The target is a methylated-DNA--protein-cysteine methyltransferase from Desulfovibrionaceae: MNTDTFVTEHLCAGRLRLTLNWANGQLAETGIAWADDNAPPPSASEKTGPRTSHGHAVQDALRQYAAGRHADWPDLPLALEDCTPFTRRVLELLRTVPAGSTVTYGQLAAMAGRPGAARGVGQIMRRNRWPLLVPCHRVVGGNGKMTGFSGTGGIPLKEYLLRLEGALPAKD

The starting design is a 69-residue minibinder: SPLIKYIMIIFKAMGLKTFEELLEYLEEMARAGKAAGNNPDMLRFFESLAKEAKKAEGEIKRLMDEYLQ

Here is the predicted structure of the unmutated complex.
């Protein structure tokens, strides 16, 4: 039967909200944002909390991550089939950059076998459908300069994630 | 080992065919982290992967064979 199935999960821990959008058993996209204590819920029909077995595993990892601890992120079926081969390679290699570390756009391009393709890597980071799980916030400018972030919190959220991971010093 | 997981992600993503190609890639990336434009995180990461690959060569070759059929 060719029936499309869509599931959305909103997972919160600490200051973070992670949204998982599932399509036909694959993770079509994620969204990372500030948890907002004073905002109304996205809609009356959108419950918070995990709704799937994958969602429960992600919720557990998110709790550890938000506490500044090591997180065991589950292996999730990302919908990578629509990506070009180079895009897929860049995103897969980025998943190997651990929390507490960063790479530059040029370094990630070199890792992917195309030294000199830093601008192309920048476009891939802007279009990353899976922020946090594919950690585009760990990609920085050559002098450590913060540049755009595909999460809705922009550069402040990117800085927060890096501080949580130990890649930037904690703020006073 | 979480390093073996990363090694296999790299092996698959880069389209490598042999353990020798994998090790050469890991060592080349460590050298790139050391060169002008130095990245200590990149150096440390790829050195750790290369060390683990050498240590776990048998297991990695088995996983590679499973993947390549």
């Amino acid at each position: 039967m060719n029936t499309d199935t869509f599931v959305t999960e909103h997972l919160c821990a600490g200051r973070l909200r992670l949204t998982l959008n599932w399509a036909n058993g694959q993770l079509a996209e994620t969204g990372i944002a500030w948890a907002d204590d004073n905002a109304p819920p996205p809609s009356a029909s959108e419950k918070t909390g995990p709704r799937t077995s994958h969602g429960h595993a992600v919720q557990d990892a998110l709790r550890q991550y938000a506490a500044g601890r090591h997180a065991d992120w589950p292996d999730l079926p990302l919908a990578l089939e629509d990506c070009t081969p180079f895009t897929r390679r860049v995103l897969e290699l980025l998943r190997t950059v651990p929390a507490g570390s960063t790479v530059t756009y040029g370094q990630l391009a070199a890792m992917a076998g195309r030294p000199g393709a830093a601008r192309g890597v920048g476009q891939i980071m802007r279009r990353n459908r899976w922020p946090l799980l594919v950690p585009c916030h760990r990609v920085v400018g050559g002098n450590g300069k913060m540049t755009g972030f595909s999460g809705t919190g922009g550069i402040p959220l990117k800085e927060y994630l890096l501080r949580l991971e130990g890649a930037l010093p904690a703020k006073d | 080992s979480p390093l073996i997981k990363y090694i296999m992600i790299i092996f698959k993503a880069m389209g490598l065919k042999t353990f020798e190609e994998l090790l050469e890639y890991l060592e080349e990336m460590a050298r790139a982290g050391k060169a002008a434009g130095n990245n200590p995180d990149m150096l440390r990461f790829f050195e750790s992967l290369a060390k683990e690959a050498k240590k776990a060569e048998g297991e990695i070759k088995r996983l590679m064979d499973e993947y390549l059929q």

The site combines a helical surface of the target, including R89, E92, L93, T96, Q107 and M111, with the loop from V97 to V103. Every structure and effect here is predicted, and none comes from measurement. Each mutant is built on and compared with the template, the best design so far, beginning with the starting design. Substitutions always refer to the binder.

## Mutant 1: N39L

The binder's loop residue N39 hydrogen-bonds to the target's T102 backbone and Q107. For binding, N39L is predicted to be harmful. Leucine rests against target T102, V103 and Q107, but its side chain cannot form hydrogen bonds, and the added packing apparently fails to compensate.

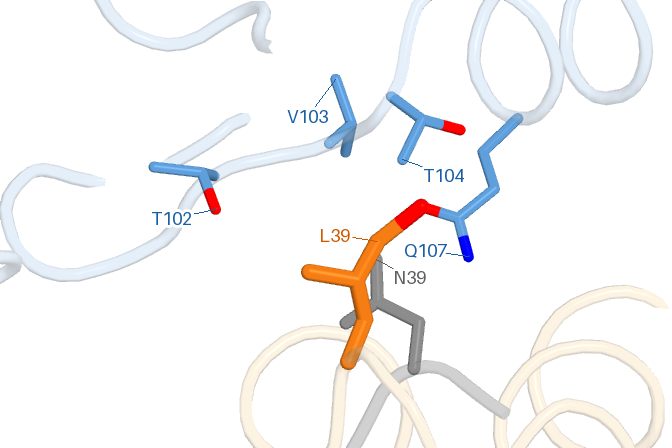
N39L beside target T102, V103 and Q107, with the old side chain gray, the new one orange and target residues blue. Each close-up shows one of several predicted models, with close polar atoms joined by dashes; the discussion ignores those that don't recur across predictions.

## Mutant 2: M14E and Y25M

On binder helix 1, M14 touches target R89, L93 and A112; on helix 2, Y25 hydrogen-bonds to the target's M111 backbone. Against the template, the pair is computed to be far worse. No reliable binding arrangement emerges. Placing a charge near target L93 and removing tyrosine's hydroxyl could each be costly.

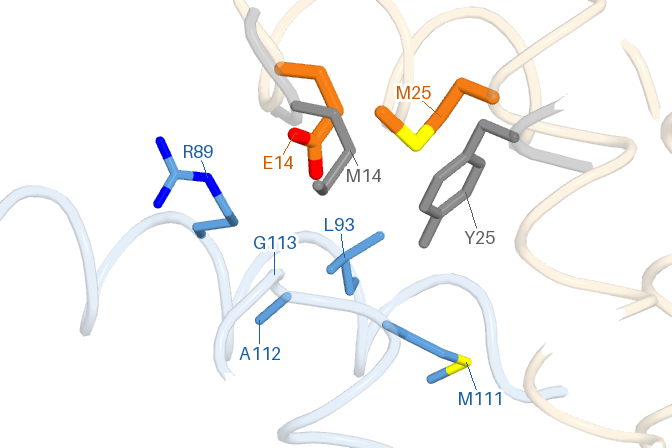
M14E and Y25M with target R89, L93, M111 and A112.

## Mutant 3: Y6E and M42Q

Y6 of helix 1 lies against target T96, and M42 of helix 3 against target Q107. Engineered into the template, these substitutions greatly loosen predicted binding. The binder's placement becomes uncertain. Both make a packing side chain more polar, but their effects cannot be separated.

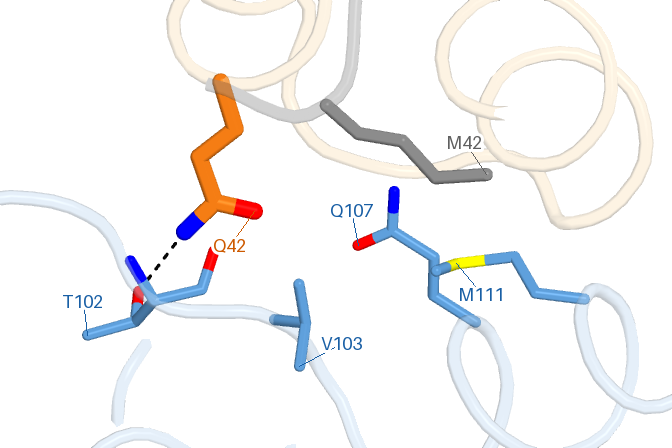
M42Q with target T102, V103, Q107 and M111.

## Mutant 4: K5I and I10M

In helix 1, K5 has no steady partner, while I10 touches target L93. What this pair produces is much weaker modelled binding. There is no dependable complex to inspect, so contacts cannot explain the loss.

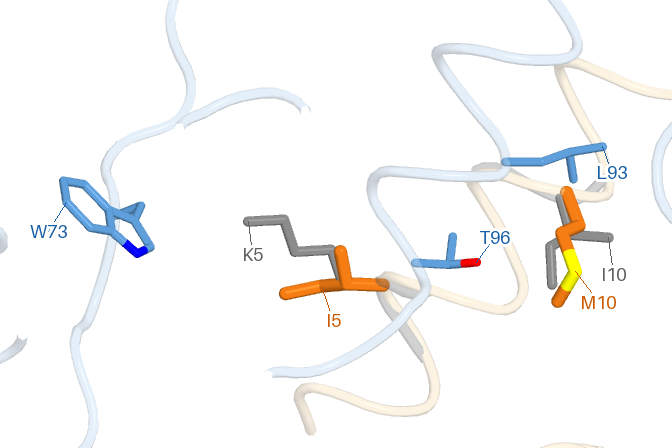
K5I and I10M, overlaid on the template's pose, with target W73, L93 and T96.

## Mutant 5: Y25Q and N39Y

Binder Y25 hydrogen-bonds to the target's M111 backbone, and binder N39 to its T102 backbone and Q107. This variant is expected to reduce affinity sharply. The binder cannot be placed with confidence, perhaps because two polar anchors are disturbed together.

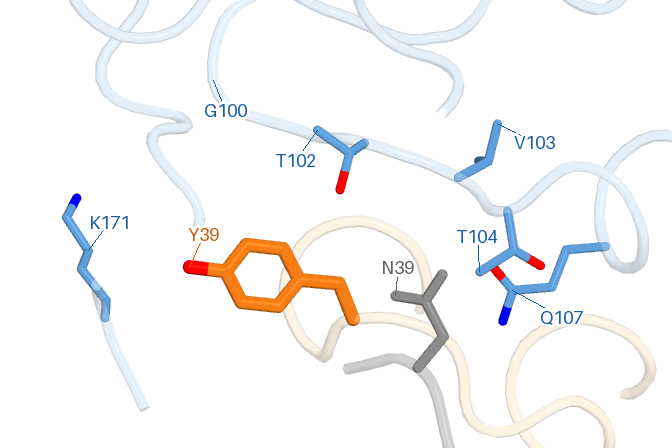
N39Y with target T102, V103, T104 and Q107.

## Mutant 6: A13G

A13, in helix 1, touches target L93 and hydrogen-bonds through its backbone to target R89. A13G is predicted to be very harmful to binding, and the bound geometry is unresolved. Glycine removes a packing methyl group and generally destabilizes helices; either could explain the result.

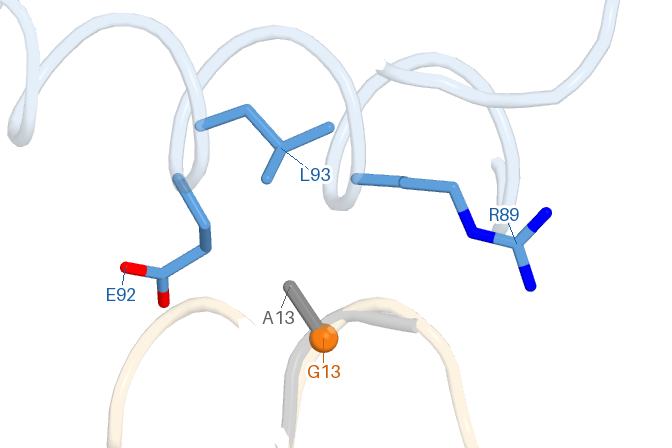
A13G, overlaid on the template's pose, with target R89, E92 and L93.

## Mutant 7: M14T

Binder M14, the partner of target R89, L93 and A112, now changes alone. The prediction for M14T is far worse than for the template, with no trustworthy pose. Short, branched threonine probably cannot span the surface that methionine covers.

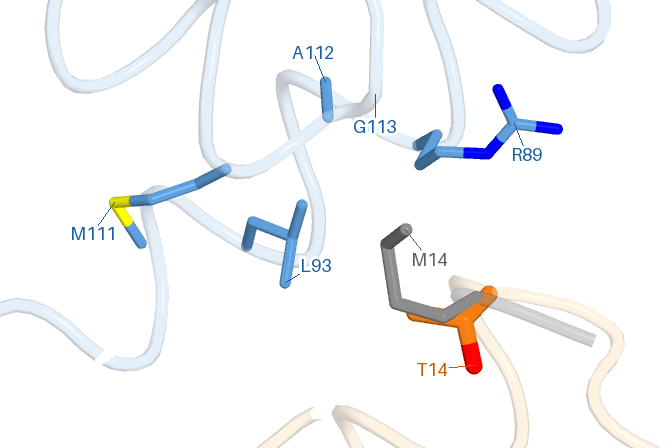
M14T with target R89, L93 and A112.

## Mutant 8: A13V and D41T

Binder A13 contacts target R89 and L93. D41, in helix 3, touches target S101 and hydrogen-bonds to the target's T102 backbone. Together, the substitutions loosen modelled binding. V13 adds packing against target E92 and T41 keeps target S101, but each position loses its hydrogen bond, a plausible cost.

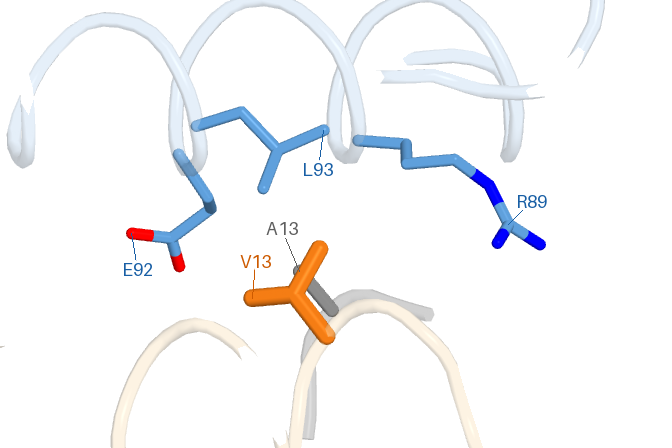
A13V with target R89, E92 and L93.

## Mutant 9: D41N

Binder D41, beside target S101 and T102, trades its carboxylate for an amide. What D41N produces is tighter predicted binding, and this mutant becomes the template. N41 exchanges the old contacts for a hydrogen bond to the target's G100 backbone. Binder M42 shifts from target Q107 to V97 and V103, and the binder's M14 backbone gains a hydrogen bond to target R89. Unlike aspartate, asparagine can donate a side-chain hydrogen bond, which may suit this loop.

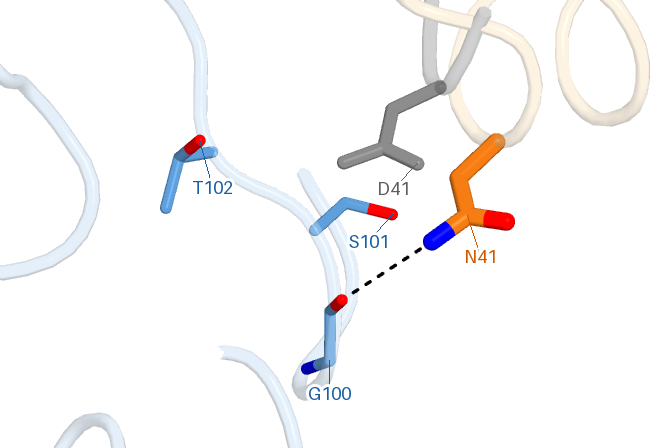
D41N with target G100, S101 and T102.

## Mutant 10: F45H and S48A

In helix 3, F45 rests on target T96 and P98, while S48 makes no lasting contact. The variant enhances computed affinity, and both substitutions join the template. H45 keeps a ring against target P98 and hydrogen-bonds to the target's T96 backbone. A48 still has no partner but may stabilize the helix, so the credit cannot be assigned.

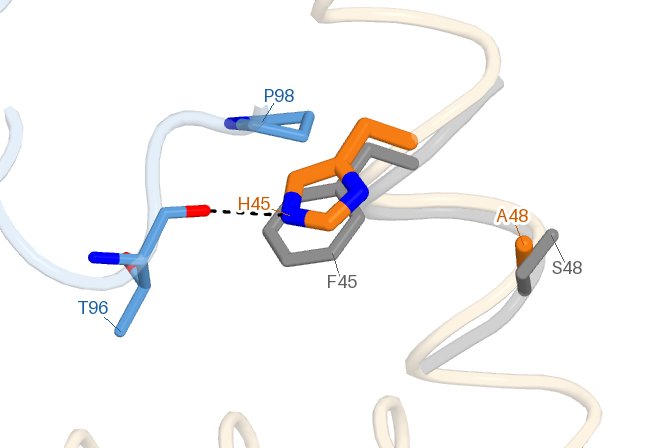
F45H and S48A with target T96 and P98.

## Mutant 11: K5Y and H45M

In this template, K5 hydrogen-bonds to the target's W73 backbone, and H45 engages target T96 and P98. The pair is predicted to be very harmful. Y5 bonds to target R95 instead, and M45 touches target V97. Both earlier backbone bonds vanish, as does the one from binder N41 to target G100; these losses probably outweigh the new contacts.

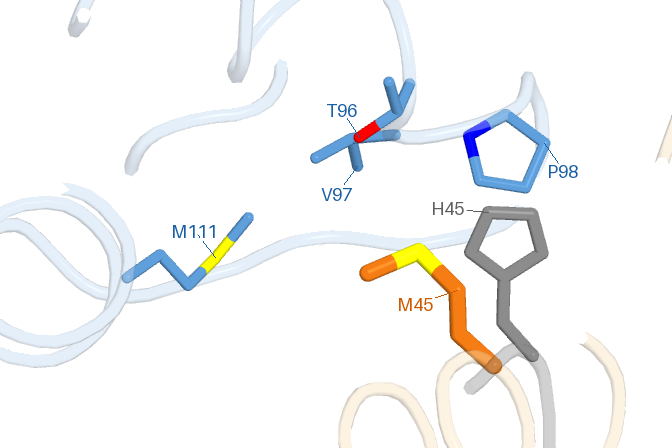
H45M with target T96, V97 and P98.

## Mutant 12: Y6R and A48R

Binder Y6 lies on target T96, and binder A48 has no steady partner. The mutant is computed to be far worse than the template. R6 still touches target T96 and R48 finds no partner, while binder N41 loses its bond to target G100. That loss, the missing ring or the added positive charge could be responsible.

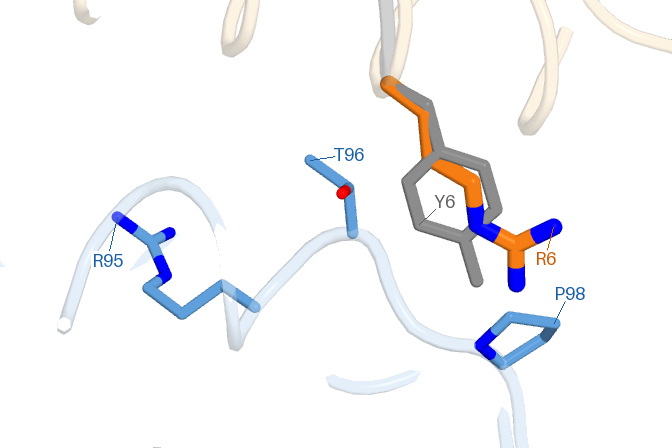
Y6R with target R95, T96 and P98.

## Mutant 13: Y6R and F46D

Here Y6, next to target T96, changes along with F46, which reaches from helix 3 to target M111. Built into the template, the pair loosens predicted binding. R6 touches target T96 and P98, D46 makes no steady contact, and binder N39 loses its hydrogen bonds. Aspartate is probably a poor partner for methionine, though its effect is not isolated.

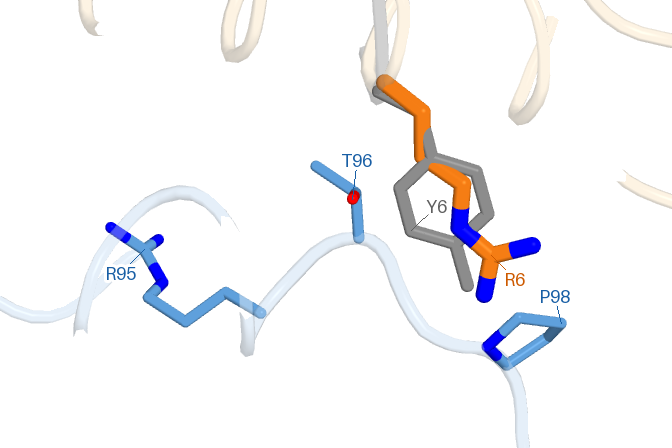
Y6R beside target R95, T96 and P98.

## Mutant 14: N41W

Binder N41 hydrogen-bonds to the target's G100 backbone. N41W yields weaker modelled binding. Tryptophan spreads over target V97, P98, S101 and V103 and bonds to S101, but gives up G100. It also seems to displace binder M42 from target V97 and V103, so a broader footprint need not be a better one.

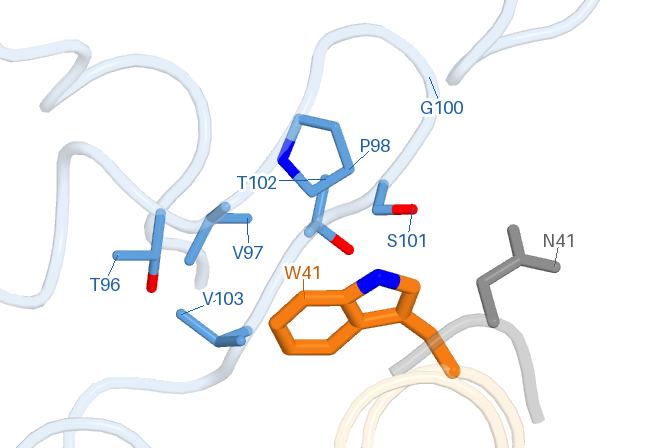
N41W with target V97, P98, G100, S101 and V103.

## Mutant 15: Y6Q

Binder Y6, resting on target T96, now changes alone. Y6Q is expected to reduce affinity greatly. Glutamine still reaches target T96, but binder N41 slips from target G100 to S101. As glutamate and arginine also appear here in poorer mutants, the aromatic ring may help seat the binder.

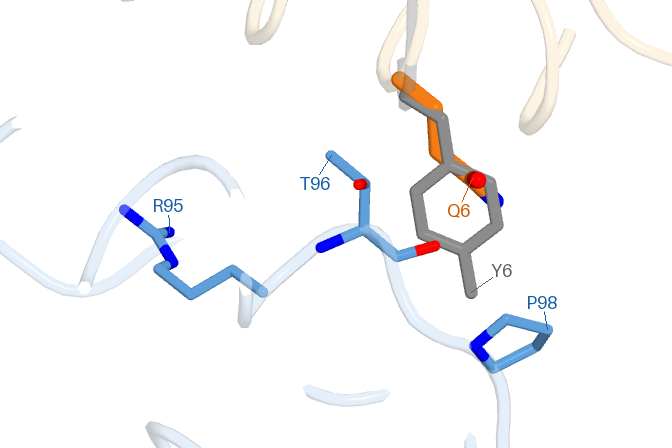
Y6Q with target R95, T96 and P98.

## Mutant 16: M29E and N39Y

M29 of helix 2 touches target M111, and binder N39 hydrogen-bonds to target T102 and Q107. For predicted binding, the pair is very harmful. E29 stays against target M111, while Y39 merely leans on target T104 and Q107. A charge on a nonpolar surface and the lost hydrogen bonds are both likely penalties.

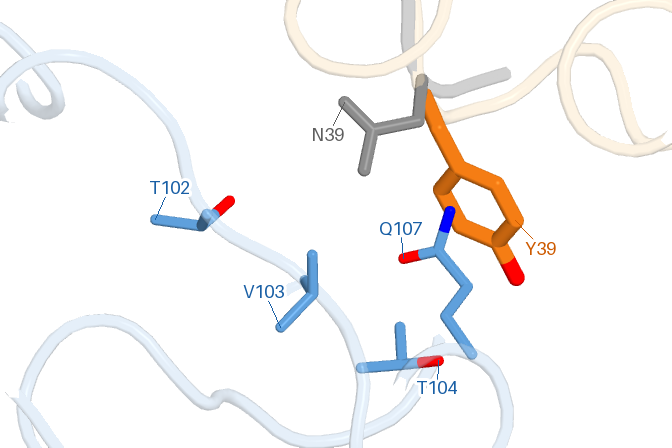
N39Y beside target T102, V103, T104 and Q107.

## Mutant 17: P2Q and G33Y

Neither P2 in helix 1 nor G33 in helix 2 steadily contacts the target. The mutant is computed to be better than the template, and both substitutions are kept. Y33 lies against target Q107, and binder M42 gains contact with target M111. The added packing is a plausible cause, although Q2, still without a partner, may contribute indirectly.

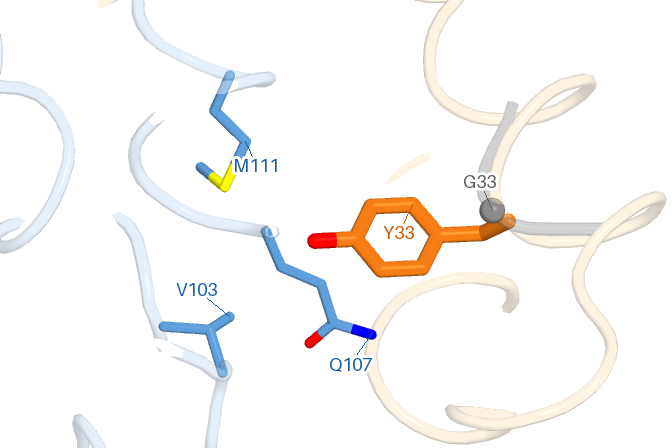
G33Y with target V103, Q107 and M111.

## The resulting design

Mutant 17 is the best of the series, with far better predicted binding than the starting design and a confidently modelled interface. It carries P2Q, G33Y, D41N, F45H and S48A.

Its sequence is: SQLIKYIMIIFKAMGLKTFEELLEYLEEMARAYKAAGNNPNMLRHFEALAKEAKKAEGEIKRLMDEYLQ

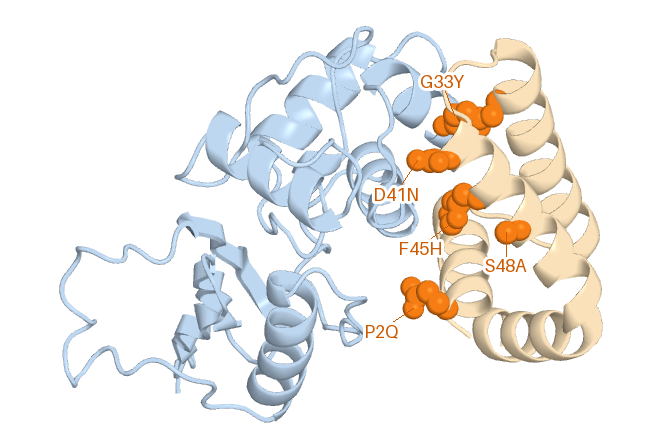
The final complex, with the target pale blue, the binder pale orange and side chains that differ from the start as orange spheres.

## What this target wants

Over the target's helices, the predictions favor nonpolar and aromatic side chains. Binder Y6, I9 and I10 cover target T96; a small A13 and a long M14 meet target R89 and L93; and binder M29, M42 and F46 surround target M111. Single substitutions make the clearest case for Y6, A13 and M14.

The predictions also favor neutral side chains that hydrogen-bond to the target's backbone: binder N39 to T102, N41 to G100, H45 to T96 and Y25 to M111. Target Q107 takes hydrogen bonds from binder N38 and N39 and packing from Y33. Support for Y25, Y33 and H45 comes only from paired substitutions.

The models argue against glycine at binder position 13, shortening M14, removing the ring at 6, and trading the amide at 39 or 41 for hydrophobic bulk. With less certainty, they also disfavor acidic side chains facing target L93 or M111.